Fitting an antibody to biotin carboxyl carrier protein

This site on the biotin carboxyl carrier protein of acetyl-CoA carboxylase posed a mixed chemical problem. Valine, methionine, proline and aromatic side chains lay among acidic and basic groups, so an antibody had to cover nonpolar surface while accommodating nearby charges.

Target sequence: MAEIQSPLPGVFYRRPSPDKDPFVRDGDPVETGQVIGLIEVMKQFSEVQADTAGTLRAFEVEDGDMVNPGDVIAVVTES

Starting antibody variable domains: VH: QVQLVQSGAEVKKPGASVKVSCKAFGYTFTINYFHWVRQAPGQGLEWVGWINLDWDIKKYAQKFQGRVTMTRDTSISTAYMELSRLRSDDTAVYYCARLEVIEDVFVLDVWGQGTMVTVSS VL: DIQMTQSPSSVSASVGDRVTIACRASQDIRNYLNWYQQRPGKAPQLLIYAVDKRASGVPSRFSGSGSGTDFTLTINSLQPEDFATYYCQQYNGSPITFGGGTKLEIK

All structures were predicted, and every change in binding was computed from them rather than measured. Numbering ran sequentially along each chain, without an antibody numbering scheme. Each mutant was built on and compared with the reference, the best design so far.

Mutant 1. Heavy-chain W55D was predicted to be damaging. The tryptophan had hydrogen-bonded to target Tyr13 and lain against Tyr13, Arg15, Ser17, Pro18 and Phe45, whereas aspartate only grazed Tyr13. Heavy-chain Asn52 also lost its hydrogen bond to that tyrosine. A small carboxylate probably could not cover so broad a patch.

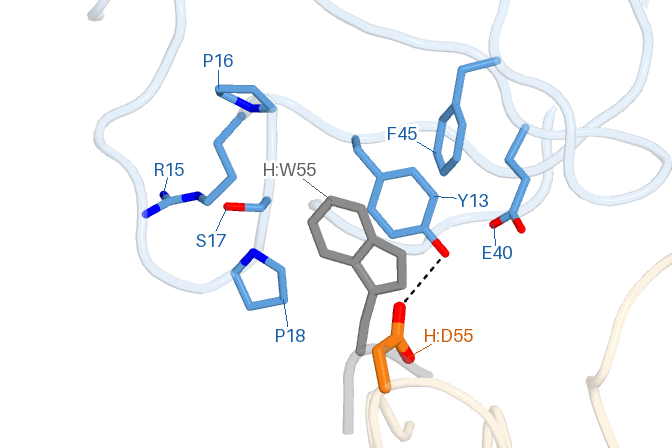
Heavy-chain W55D is shown with the old side chain gray, the new one orange, and target residues including Tyr13, Pro18 and Phe45 blue. Here and below, any dashes link polar atoms that lie close in one sampled model; the discussion ignores those that don't recur across predictions.

Mutant 2. With heavy-chain W50H and W55L, predicted affinity fell. Position 50 traded target Gly64 for Met66, while leucine kept target Tyr13 and Phe45 but lost the hydrogen bond and the Arg15 to Pro18 loop. Reduced coverage may have outweighed new packing elsewhere, although neither mutation was isolated.

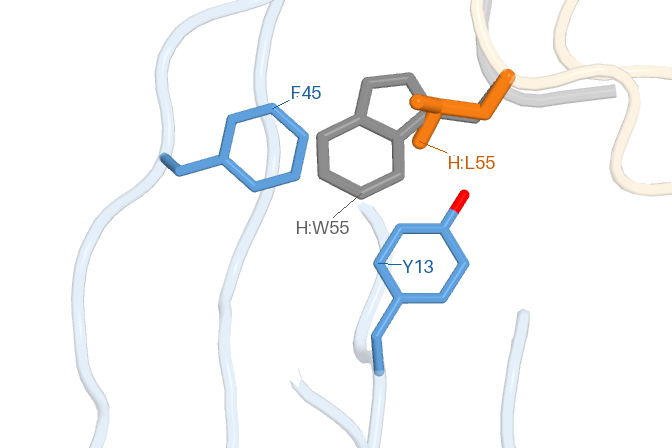
Heavy-chain W55L is shown beside target Tyr13 and Phe45, with the old binder overlaid on the new pose.

Mutant 3. Heavy-chain L99Q with light-chain R30N gave a poorer predicted binder. Polar glutamine scarcely reached target Met66, against which leucine had rested, and neutral asparagine lost arginine's salt bridge to target Asp71. Either loss could have contributed.

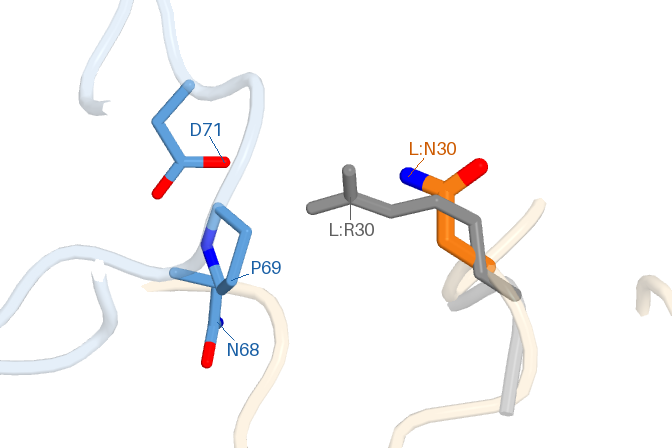
Light-chain R30N is shown with target Asn68, Pro69 and Asp71.

Mutant 4. Heavy-chain D104G was predicted to be tolerated, but was not kept. Packing against target Pro9 dwindled to a glancing contact, suggesting that the aspartate side chain contributed little overall.

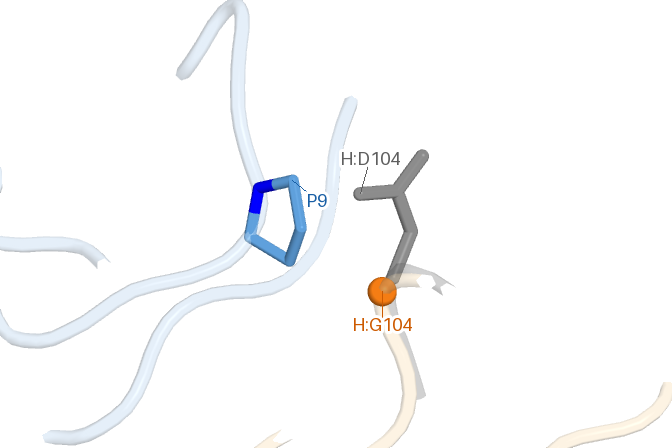
Heavy-chain D104G is shown beside target Pro9.

Mutant 5. Heavy-chain L99R reduced predicted binding. Leucine's packing against target Met66 gave way to marginal contacts with Val11 and Met66. Despite contacts gained elsewhere, a long, charged side chain seemed ill suited to these nonpolar neighbors.

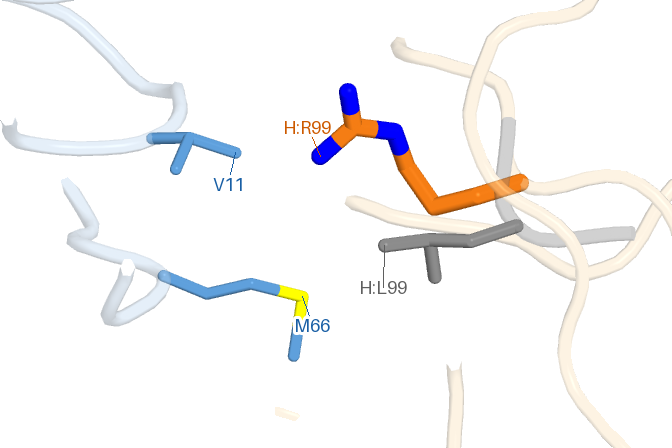
Heavy-chain L99R is shown with target Val11 and Met66.

Mutant 6. Heavy-chain N52R and L99I made a poorer predicted binder, though its placement was uncertain. Asparagine had hydrogen-bonded to target Tyr13 and leucine had met target Met66, but no reliable new contacts were available to explain the result.

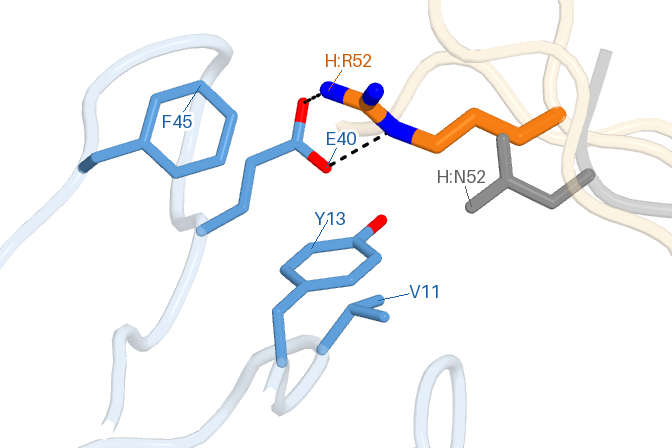
Heavy-chain N52R is shown with target Val11, Tyr13, Glu40 and Phe45.

Mutant 7. Heavy-chain V101I with light-chain N92Y left predicted binding about unchanged, and neither was kept. Isoleucine brushed target Pro9 and Gly10, where valine had lacked stable contact, and tyrosine, like asparagine, only skimmed target Asn68. Light-chain Arg30 lost its salt bridge to target Asp71 without evident net cost.

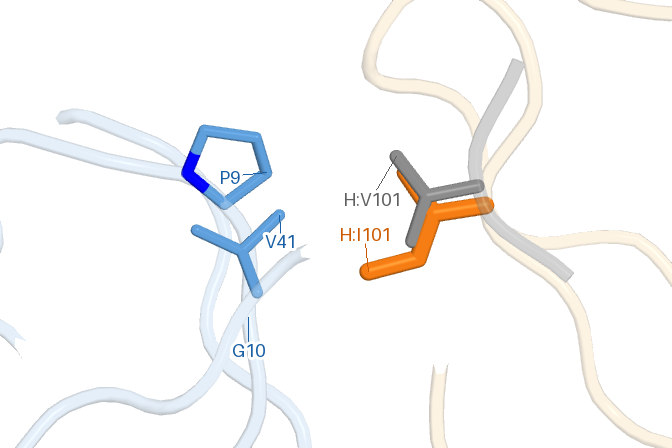
Heavy-chain V101I is shown with target Pro9, Gly10 and Val41.

Mutant 8. Heavy-chain F29L improved predicted binding and became the reference. Both side chains only grazed target Lys43, so the effect was probably indirect, perhaps through loop positioning. Heavy-chain Trp50 gained packing against target Asp65, and light-chain Ser94 hydrogen-bonded to it. Heavy-chain Lys59 lost its salt bridge to that aspartate but gained packing against target Glu62.

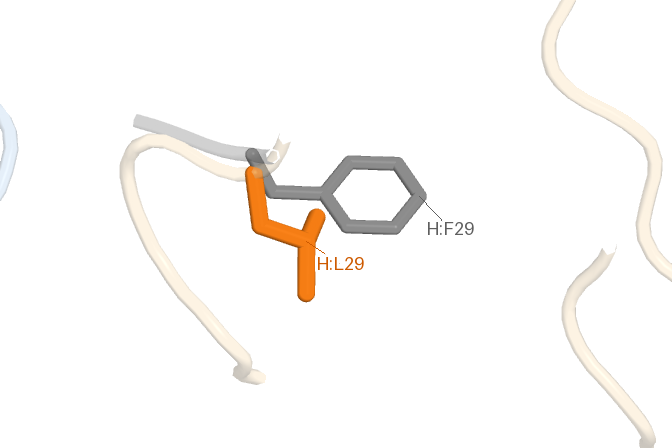
Heavy-chain F29L is shown with no target residue close enough to be drawn.

Mutant 9. With heavy-chain F106V and light-chain R30Y, predicted affinity fell sharply. Valine retained target Met66 but lost the phenyl ring's reach to Pro9 and Gly10. Tyrosine replaced neither arginine's salt bridge to target Asp71 nor its hydrogen bond to the Pro69 backbone. The contacts gained in mutant 8 also vanished, leaving several plausible causes.

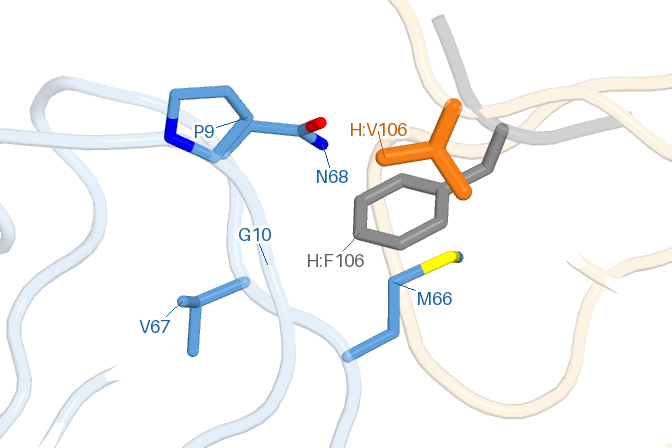
Heavy-chain F106V is shown with target residues including Pro9, Gly10 and Met66.

Mutant 10. Heavy-chain D54L and L99Y were predicted to be severely damaging. Leucine gave up aspartate's salt bridge to target Lys43 for faint contacts with Pro18 and Glu40. Tyrosine still met target Met66, but heavy-chain Trp55 lost target Phe45. Lost charge pairing, added bulk or both may have been responsible.

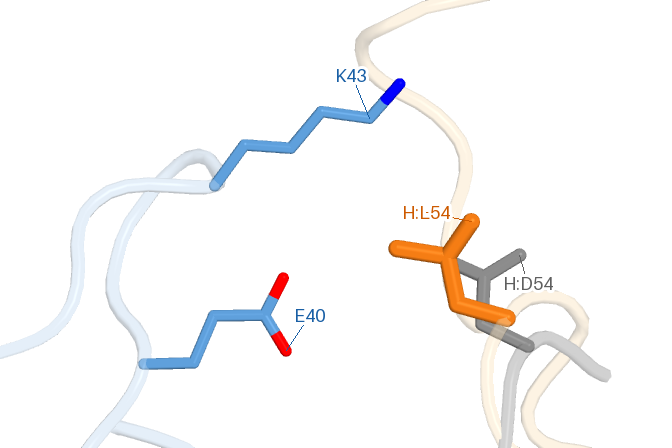
Heavy-chain D54L is shown with target Glu40 and Lys43.

Mutant 11. Heavy-chain Y33R with light-chain R30K produced a much poorer predicted binder. Heavy-chain Arg33 preserved packing against target Val11 and a hydrogen bond to the Gly64 backbone, but lost tyrosine's bond to Asp65. Light-chain Lys30 held neither target Pro69 nor Asp71, suggesting that charge alone could not reproduce arginine's hydrogen-bonding geometry.

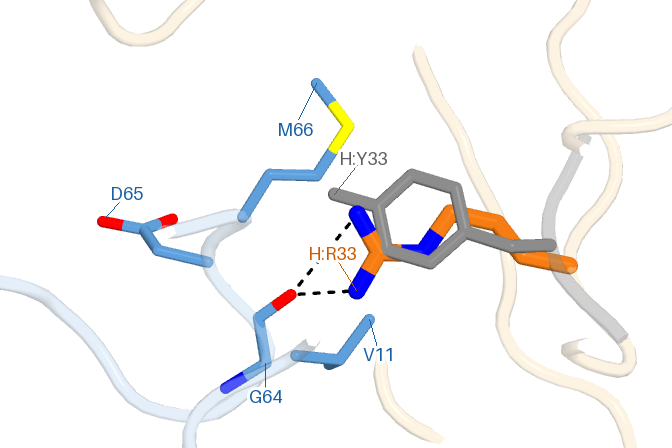
Heavy-chain Y33R is shown with target Val11, Gly64, Asp65 and Met66.

Mutant 12. Heavy-chain N52D was predicted to be tolerated, and the reference stood. The similarly sized aspartate kept the hydrogen bond to target Tyr13 and added packing against it, perhaps offsetting packing lost at heavy-chain Trp50, Ile57 and Lys59.

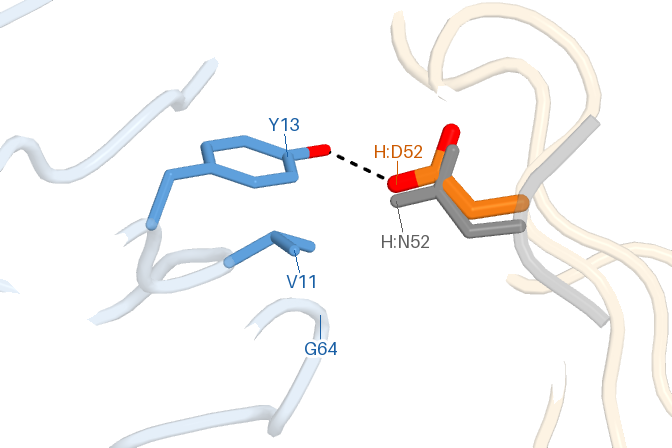
Heavy-chain N52D is shown with target Val11, Tyr13 and Gly64.

Mutant 13. After heavy-chain W55R and I57L, predicted binding was essentially unchanged, and the pair was set aside. Arginine lost target Phe45 but still covered Tyr13, Ser17 and Pro18, and its new hydrogen bonds to the target's Arg15 and Pro16 backbone plausibly compensated. Leucine kept target Tyr13 and Asp63 while losing Gly64.

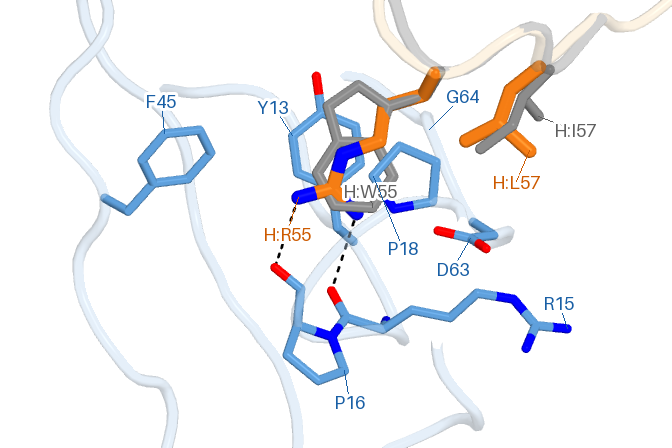
Heavy-chain W55R and I57L are shown with target residues including Tyr13, Arg15, Pro16 and Asp63.

Mutant 14. With heavy-chain I57L and V101L, predicted affinity rose, and both entered the reference. Heavy-chain Leu57 again kept target Tyr13 and Asp63 without Gly64, while heavy-chain Leu101 settled against target Pro9, which valine had not engaged. That nonpolar contact was a plausible source of the gain, although V101L was never tested alone.

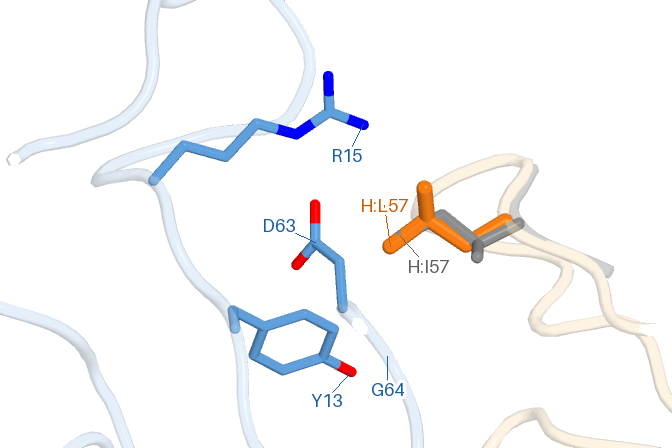
Heavy-chain I57L is shown with target Tyr13, Arg15, Asp63 and Gly64.

Mutant 15. Heavy-chain D104T left predicted binding about the same and was not retained. Threonine rested against target Pro9 as aspartate had, again suggesting that negative charge was unnecessary here.

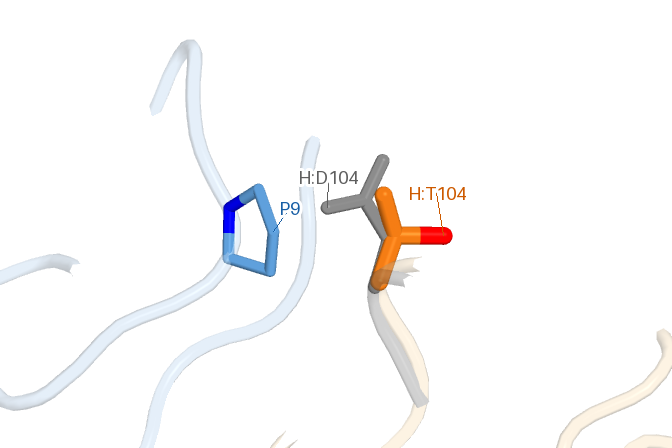
Heavy-chain D104T is shown beside target Pro9.

Mutant 16. Heavy-chain I31F with light-chain Y91I gave a better predicted binder, which became the reference. Phenylalanine reached target Val11 and Glu40 from a previously unengaged position. Light-chain Ile91 kept its backbone hydrogen bond to target Asn68 and added packing against Met66, while the backbone of light-chain Asn92 also bonded to target Asn68. Either new nonpolar side chain could have helped.

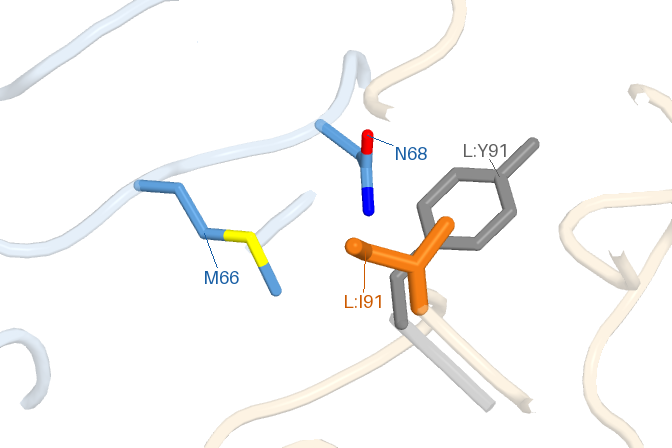
Light-chain Y91I is shown with target Met66 and Asn68.

Mutant 17. Heavy-chain W55Y and K59H greatly reduced predicted binding. Tyrosine retained target Tyr13 and Pro18 but lost Arg15, Ser17 and Phe45. Histidine exchanged lysine's packing against target Glu62 for fleeting contact with Glu62 and Asp65, and light-chain Ser94 lost its hydrogen bond. A smaller ring and a shorter, mostly neutral side chain probably fitted these surfaces less well.

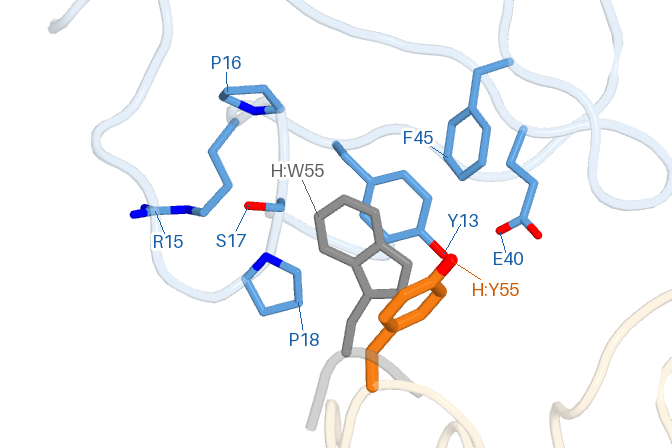
Heavy-chain W55Y is shown with target residues including Tyr13, Arg15, Pro18 and Phe45.

The best design was mutant 16, carrying heavy-chain F29L, I31F, I57L and V101L with light-chain Y91I. It was a far better predicted binder than the start, with a confidently modelled interface.

Final sequences: VH: QVQLVQSGAEVKKPGASVKVSCKAFGYTLTFNYFHWVRQAPGQGLEWVGWINLDWDLKKYAQKFQGRVTMTRDTSISTAYMELSRLRSDDTAVYYCARLELIEDVFVLDVWGQGTMVTVSS VL: DIQMTQSPSSVSASVGDRVTIACRASQDIRNYLNWYQQRPGKAPQLLIYAVDKRASGVPSRFSGSGSGTDFTLTINSLQPEDFATYYCQQINGSPITFGGGTKLEIK

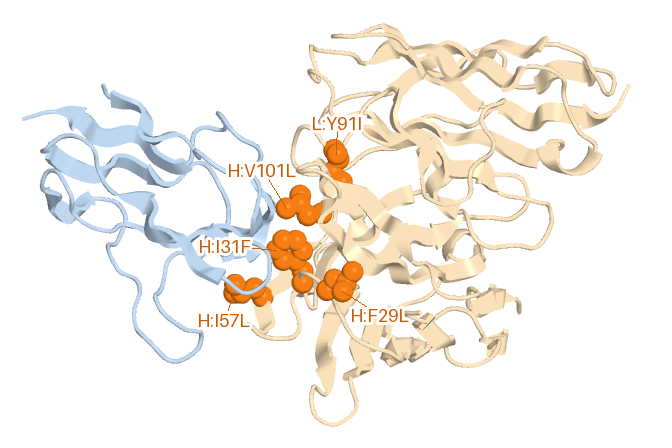
The final complex is shown with the target pale blue, the antibody pale orange, and side chains that differ from the start as orange spheres.

Overall, the predictions favored nonpolar coverage of target Pro9, Gly10, Val11 and Met66, supplied by heavy-chain Phe31, Leu101 and Phe106 and light-chain Ile91. Leucine was also preferred at heavy-chain positions 29 and 99. Around target Tyr13, they favored an aliphatic residue at heavy-chain 57, a small hydrogen-bonding one at 52, and a far-reaching one at 55, either tryptophan or possibly arginine. Heavy-chain 104 was permissive.

The favored designs also kept heavy-chain Tyr33 and Trp50 by target Gly64, along with complementary charges: heavy-chain Asp54 by target Lys43, heavy-chain Lys59 by target Glu62, and light-chain Arg30 by target Asp71. Evidence for these came from paired mutations, so their individual weights remained uncertain. The predictions argued against smaller side chains at heavy-chain 55 or 106, polar or bulky replacements at heavy-chain 99, and substitution of those charged partners.